Target, the MutT protein (8-oxo-dGTPase) of Acetoanaerobium: MILSTHCYIERDDQILMMHRIKKKNDIHMNRWVGLGGKMNPGETPEQCIIREIYEESNLKANSVKLHGFITFPDFMGDNDWYMFLFSCDDFSGDVIENEEGKLKWISKSDINQLNMLEGDKIFMEWMNKYNFFTARFTYKDDDLIDYSLDTII

Starting binder, a nanobody: QVQLVESGGGLVQPGGSLRLSCAASGSTVRALFMGWYRQAPGKQRELVAHIVVKSTKRYADSVKGRFTISRDNAKNTVYLQMNSLKPEDTAVYYCNERGLKYDSSLGTWKLSEDSWGQGTQVTVSS

The predicted pose of the binder on its target:
């Protein structure tokens, strides 16, 4: 089982998005995602996401807000994935791209035009509505086949 | 409070080596950035190297290939191995730490302000 973190970094009416264009065995190939990654042993979710933001963008997140915890059963092959979902609107530094993809500030009004997994658009909307939630998104390959919003706080 | 204690500084000839150590103690629960800055006379303090959590390392361009940062998480200690030292490496070297602290007014964890050691002098001269 895989523990992971994911964060949308916000500035004004824009979100920093990554265009995943570099690895062919990546379910996110040619898709736009937030920043994040797998947790290392002994990391808290906050340590993980601040490290991943720094690795992927050169930004130092001064604070992060936890919005949810999402289960992806049988995601990316033979693993169940568990994801801590964050936002960040307080950071420092200048964006420097890494090898995982291209980074771009995207207007919130343009987010739905991006090639994103369908579930990502759904839980991004929930981040705007709820203080904290738990959810499940079940995919078969690229297709979202079922989901649930399980806890709302 | 985090307390940082540096050791390993001294006088060395050009081309020589030194190993700096920084032991962190106190109420540090969630160290995130640990590393080394230096300040030469009449200059501003500059980043030398830091390690993020356990593995992500970054170096100033002027020390790449010569300096290596490492961390022993069990001892909460960070090391700077300095090889091929040059006169321009002469400075006071400061250990630095930033971690997560809880901010009750925001209800979230924040990156702390910098914690600094007292510094250790490194002098490279013939």
């Amino acid at each position: 089982m895989i523990l992971s973190t994911h964060c949308y970094i916000e500035r004004d009416d824009q979100i920093l998005m990554m265009h995943r264009i570099k690895k062919k065995n990546d379910i996110h190939m040619n898709r736009w995602v937030g920043l994040g990654g797998k947790m290392n042993p002994g990391e808290t979710p906050e340590q993980c996401i601040i490290r991943e933001i720094y690795e992927e963008s050169n930004l130092k997140a001064n604070s992060v807000k936890l919005h949810g915890f999402i289960t992806f059963p049988d995601f990316m092959g033979d693993n169940d994935w568990y994801m801590f979902l964050f936002s960040c609107d307080d950071f420092s530094g200048d964006v420097i791209e890494n090898e995982e993809g291209k980074l771009k500030w995207i207007s919130k009004s343009d987010i739905n035009q991006l090639n994103m997994l369908e579930g990502d658009k759904i839980f991004m909307e929930w981040m705007n509505k709820y203080n904290f939630f738990t959810a499940r998104f079940t995919y078969k390959d690229d297709d979202l086949i079922d989901y649930s919003l399980d806890t709302i706080i | 409070q985090v307390q940082l204690v540096e050791s390993g500084g001294g006088l060395v000839q050009p081309g020589g080596s030194l190993r700096l150590s920084c032991a962190a103690s106190g109420s540090t629960v969630r160290a995130l950035f640990m590393g080394w800055y230096r300040q030469a006379p009449g200059k501003q303090r500059e980043l030398v190297a830091h390690i993020v959590v356990k593995s992500t390392k970054r170096y100033a361009d002027s020390v790449k290939g010569r300096f290596t940062i490492s961390r022993d998480n069990a001892k909460n200690t960070v090391y700077l191995q300095m090889n091929s030292l040059k006169p321009e490496d002469t400075a006071v070297y400061y250990c630095n730490e930033r971690g997560l602290k809880y901010d009750s007014s925001l209800g979230t964890w924040k990156l702390s302000e910098d914690s600094w050691g007292q510094g250790t002098q490194v002098t490279v001269s013939s």

The site spans a target helix from Glu46 to Glu55, its flanking loops, and a strand from Ser63 to Lys65. Numbering runs sequentially along each chain, without an antibody scheme. All structures and binding outcomes here are computed, not measured. Each design edits the parent sequence, the best binder so far.

True or false: with threonine in place of His50 and isoleucine in place of Leu111, predicted binding falls below the parent sequence's.

Prediction: True, far below. In the parent, CDR2's His50 hydrogen-bonds to target Tyr54, and CDR3's Leu111 rests against target Asn62. The edited binder cannot be placed reliably, and either edit could be responsible.

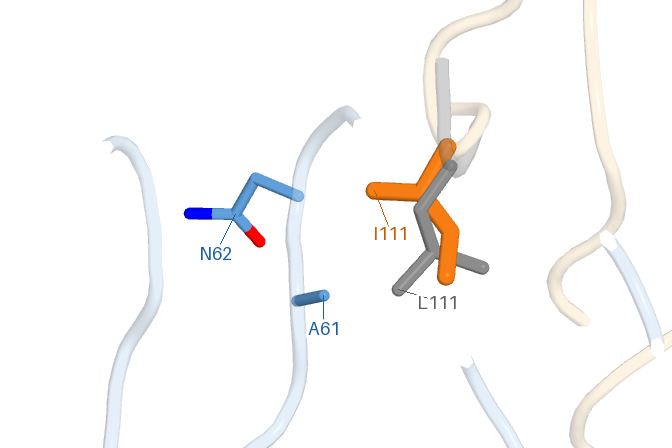
Isoleucine in place of Leu111 near target Ala61 and Asn62, with the old side chain gray, the new one orange and target residues blue. In every panel, a dashed line is a polar contact in that particular model; the text counts only contacts that most of the models share.

True or false: proline in place of Leu100, with serine in place of Thr108, changes predicted binding very little.

Prediction: False; it deteriorates. These CDR3 residues only graze the target, Leu100 along the helix and Thr108 at Val64, yet the modeled complex becomes uncertain. Proline may constrain the loop, though its effect is not isolated.

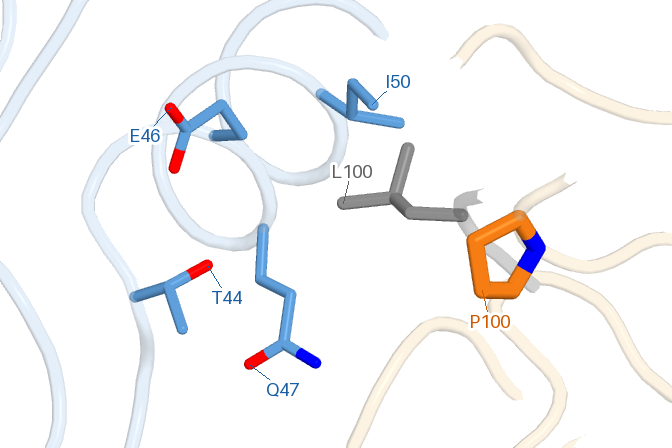
Proline in place of Leu100, near target Glu46, Gln47 and Ile50.

Does isoleucine in place of Leu32 tend to improve or spoil predicted binding?

Prediction: It tends to improve it. In CDR1, leucine lies against target Gln47 and Ile50, while isoleucine here keeps only Gln47, so the contacts do not explain the gain. The edit joins the parent sequence.

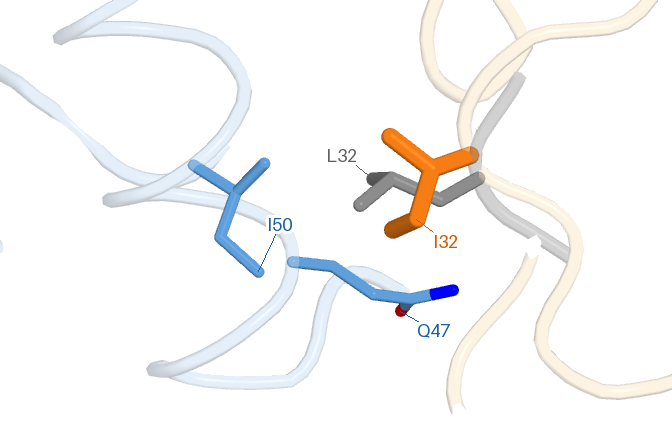
Isoleucine in place of Leu32, near target Gln47 and Ile50.

Before leucine in place of Val52 and proline in place of Thr108 go on the order sheet, are they expected to hurt binding?

Prediction: Yes, badly. CDR2's Val52 nestles against target Arg51 and Tyr54, and no dependable arrangement emerges after the edits. Leucine might crowd that spot, or proline might distort CDR3.

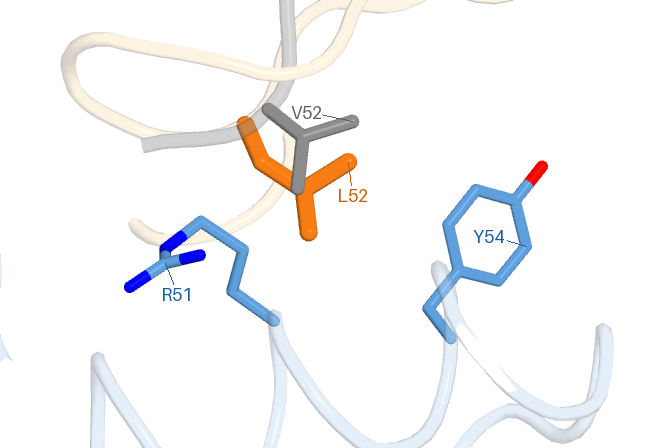
Leucine in place of Val52, near target Arg51 and Tyr54.

Is the design with lysine in place of Arg58 predicted to outperform the parent sequence?

Prediction: No, they perform alike. In CDR2, both long, positive side chains lean on target Tyr54. Lysine adds hydrogen bonds to target Tyr54 and Asn58 without evident benefit, so arginine stays.

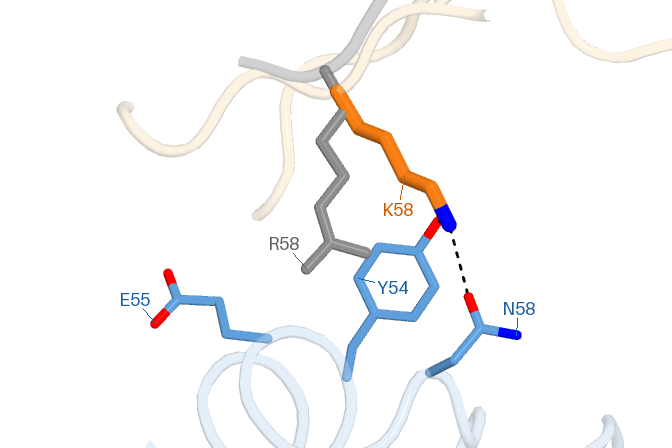
Lysine in place of Arg58, near target Tyr54 and Asn58.

True or false: with leucine in place of Arg30 and isoleucine in place of Phe33, the binder is expected to bind less well.

Prediction: True, much less well. In the parent's CDR1, Arg30 only brushes target Thr44 and Gln47, whereas Phe33 presses against target Tyr54 and Lys60. The edited complex is too uncertain to read; losing the aromatic ring is a plausible but unproven cause.

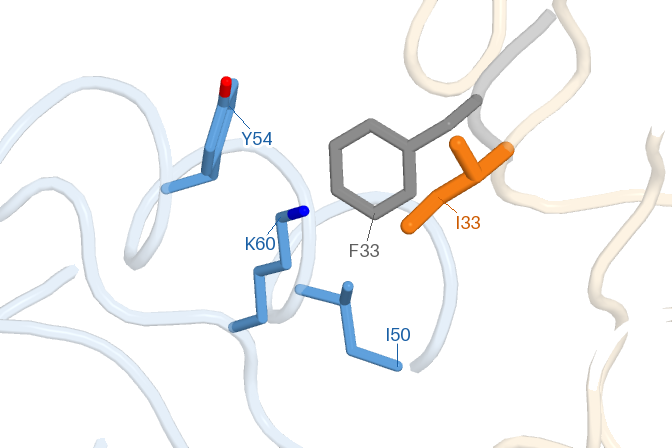
Isoleucine in place of Phe33, near target Ile50, Tyr54 and Lys60.

True or false: valine in place of Thr108 makes little difference to predicted binding.

Prediction: True. Threonine skims target Val64, and the similarly sized valine makes no lasting contact. The hydroxyl seems dispensable, and the parent stands.

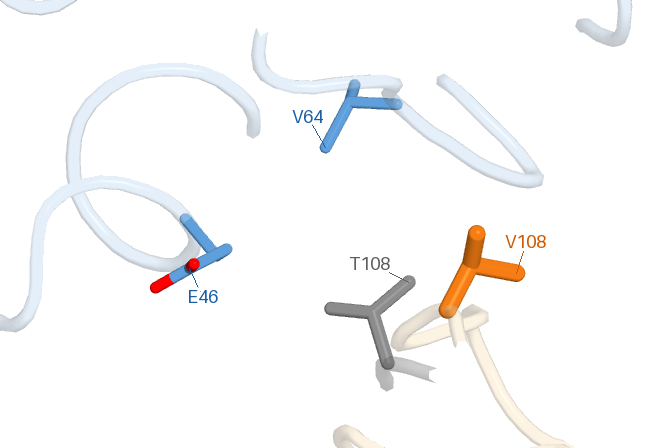
Valine in place of Thr108, near target Glu46 and Val64.

Would asparagine in place of Arg30 improve or spoil modeled binding?

Prediction: It seems to do neither. Asparagine keeps only a faint touch on target Gln47, while binder Phe33 gains contact with target Ile50. The positive charge appears unnecessary, but the edit is not kept.

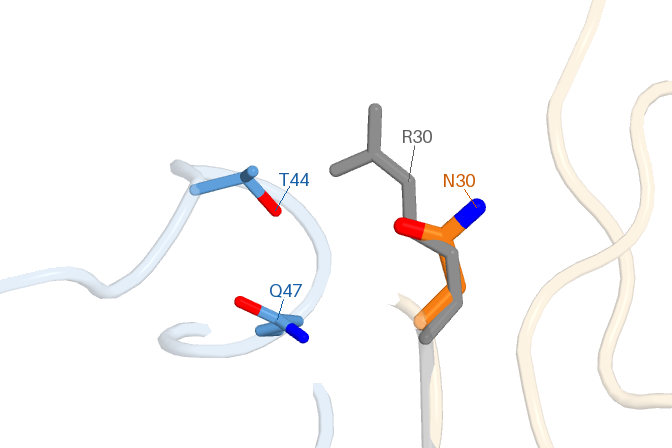
Asparagine in place of Arg30, near target Thr44 and Gln47.

Before we order threonine in place of Leu111, does it hurt predicted binding?

Prediction: Yes, binding suffers. The backbone hydrogen bond to target Asn62 survives, but the side-chain packing there goes. Threonine is probably too short or too polar. New contacts from binder Phe33 to target Ile50 and binder Trp109 to target Val64 do not compensate.

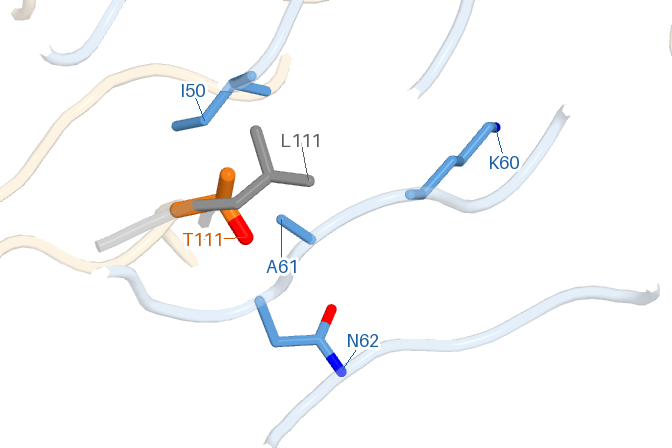
Threonine in place of Leu111, near target Ala61 and Asn62.

Does the design with serine in place of Lys54 beat the parent sequence in predicted binding?

Prediction: No, they are about level. This CDR2 lysine hardly reaches target Pro41 and Gly42, and serine has no stable contact, suggesting a peripheral position. Lysine stays.

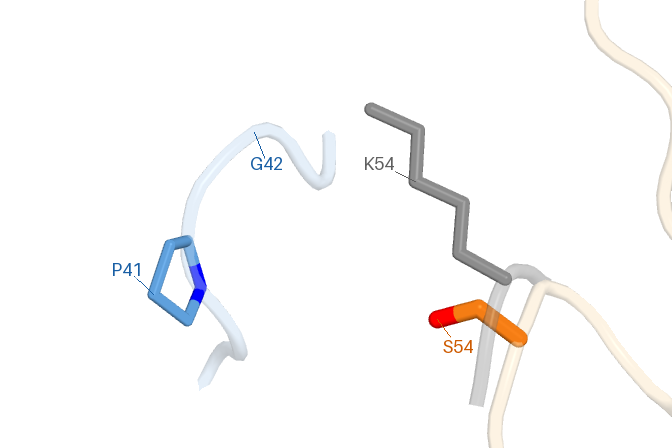
Serine in place of Lys54, near target Pro41 and Gly42.

True or false: glycine in place of Leu100, with arginine in place of Lys110, weakens predicted binding.

Prediction: False; it strengthens it. Lysine only grazes target Asn62 and Ser63, but arginine settles against Ser63 and forms a salt bridge with target Asp90. Glycine gives up leucine's slight helix contacts, and binder Trp109 gains a backbone hydrogen bond to target Val64. Arginine's reach or glycine's flexibility could be helping, and both edits carry forward.

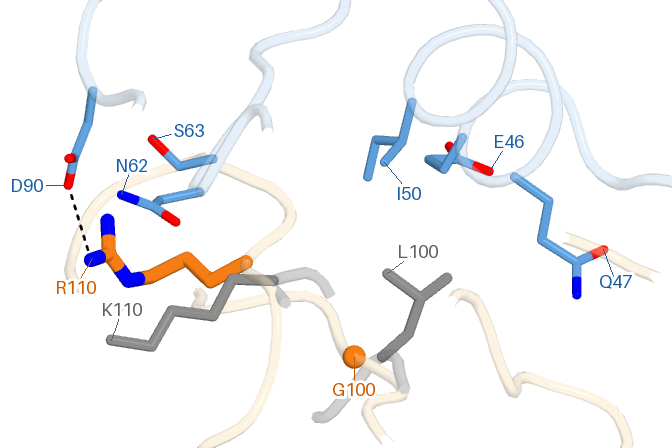
Arginine in place of Lys110 and glycine in place of Leu100, with target Glu46, Gln47, Ile50, Ser63 and Asp90.

True or false: glycine in place of Val53 leaves predicted binding nearly unchanged.

Prediction: False; it worsens. CDR2's valine fits against target Glu43, Gln47 and Arg51. Glycine loses these contacts, and binder His50 stops packing against target Tyr54. A side chain here probably helps seat the loop.

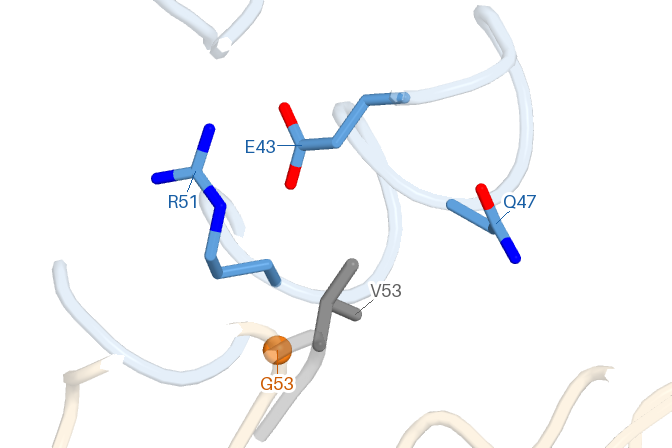
Glycine in place of Val53, near target Glu43, Gln47 and Arg51.

In the current parent sequence, does valine in place of Thr108 improve or spoil predicted binding?

Prediction: Neither, apparently. Valine sits more closely against target Ser63 and Lys65, but binder Arg110 loses its packing with Ser63, and binder Arg58 its hydrogen bond to the target's Tyr54 backbone. These shifts may cancel, and threonine remains.

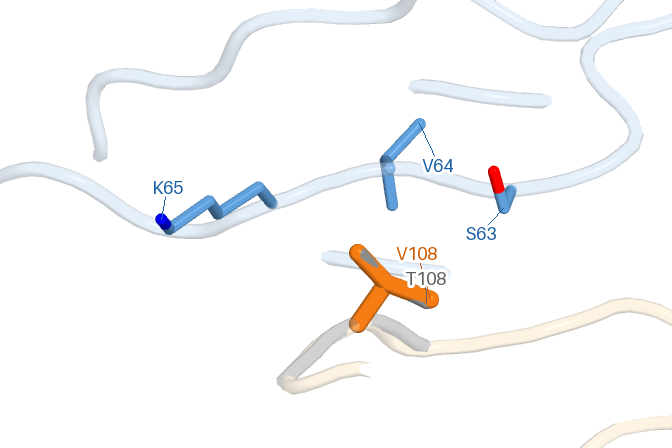
Valine in place of Thr108, near target Ser63, Val64 and Lys65.

Before ordering glutamate in place of Val29 and tyrosine in place of Trp109, should we expect binding to suffer?

Prediction: No, it improves. CDR1 position 29 keeps its backbone hydrogen bond to target Gln47. Tyrosine preserves tryptophan's contacts with target Glu46 and Ile50 and its backbone bond to Val64, and now also lies against Val64. Binder Thr108 engages target Ser63 and Lys65. The smaller ring may fit better, though credit cannot be divided. Both edits are kept.

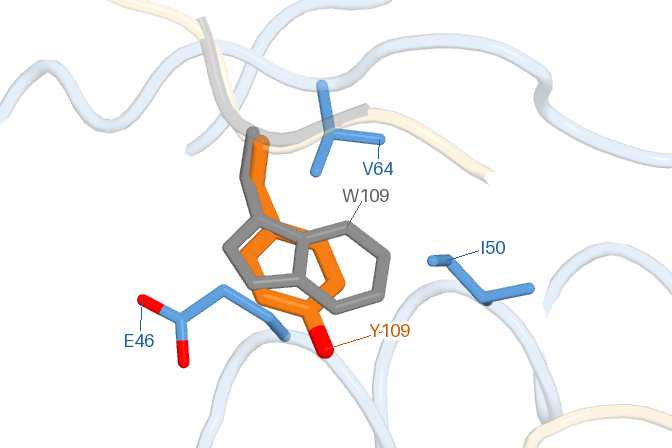
Tyrosine in place of Trp109, near target Glu46, Ile50 and Val64.

Is the design with threonine in place of both Val53 and Arg110 predicted to outperform the parent sequence?

Prediction: No, they are comparable. Thr53 hydrogen-bonds to target Glu43 and still meets Gln47, but leaves Arg51. Thr110 still touches target Ser63, without arginine's hydrogen bond or the Asp90 salt bridge. Binder Thr108 loses its strand contacts, while binder Arg98 no longer sits close to the like-charged target Lys60. Gains may offset losses, and neither edit is kept.

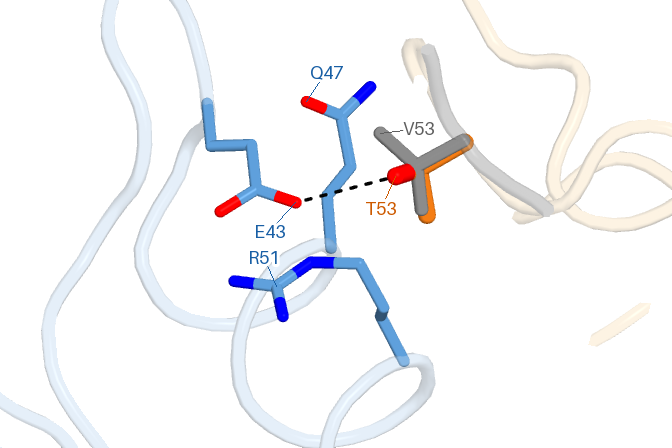
Threonine in place of Val53, near target Glu43, Gln47 and Arg51.

True or false: with isoleucine in place of Tyr109, modeled binding no longer matches the parent sequence's.

Prediction: True, it is far weaker. Isoleucine retains target Glu46 and the backbone bond to Val64, but loses the packing against Ile50 and Val64. Binder Arg110 also loses its hydrogen bond to target Ser63. An aromatic ring seems needed to span helix and strand.

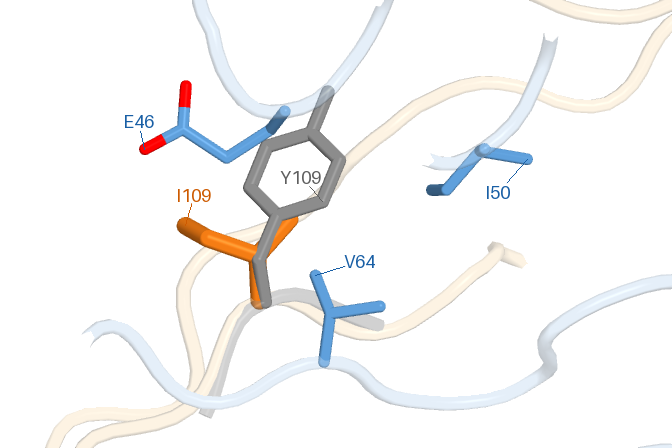
Isoleucine in place of Tyr109, near target Glu46, Ile50 and Val64.

The best design carries Glu29, Ile32, Gly100, Tyr109 and Arg110. It is predicted to bind far better than the starting nanobody, with a confidently modeled interface.

Final sequence: QVQLVESGGGLVQPGGSLRLSCAASGSTERAIFMGWYRQAPGKQRELVAHIVVKSTKRYADSVKGRFTISRDNAKNTVYLQMNSLKPEDTAVYYCNERGGKYDSSLGTYRLSEDSWGQGTQVTVSS

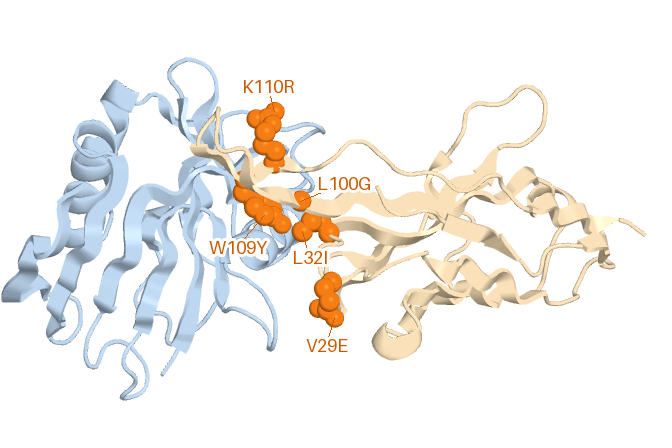
The final complex, target pale blue and binder pale orange, with side chains that differ from the start as orange spheres.

The predictions favor a binder that covers the helix and pairs its CDR3 backbone with target Asn62 and Val64. Binder position 109 wants an aromatic ring against target Glu46, Ile50 and Val64. Leucine suits position 111, isoleucine suits 32, and a small branched side chain suits 53. Binder Phe33, His50 and Val52 surround target Tyr54 and seem worth keeping, although each is only tested alongside another edit. Arginine at 110 reaches target Asp90, but that salt bridge appears replaceable.

Binder positions 30, 54, 58 and 108 tolerate the single edits tried. The models argue against isoleucine at 109, glycine at 53 and threonine at 111, and more tentatively against proline in CDR3.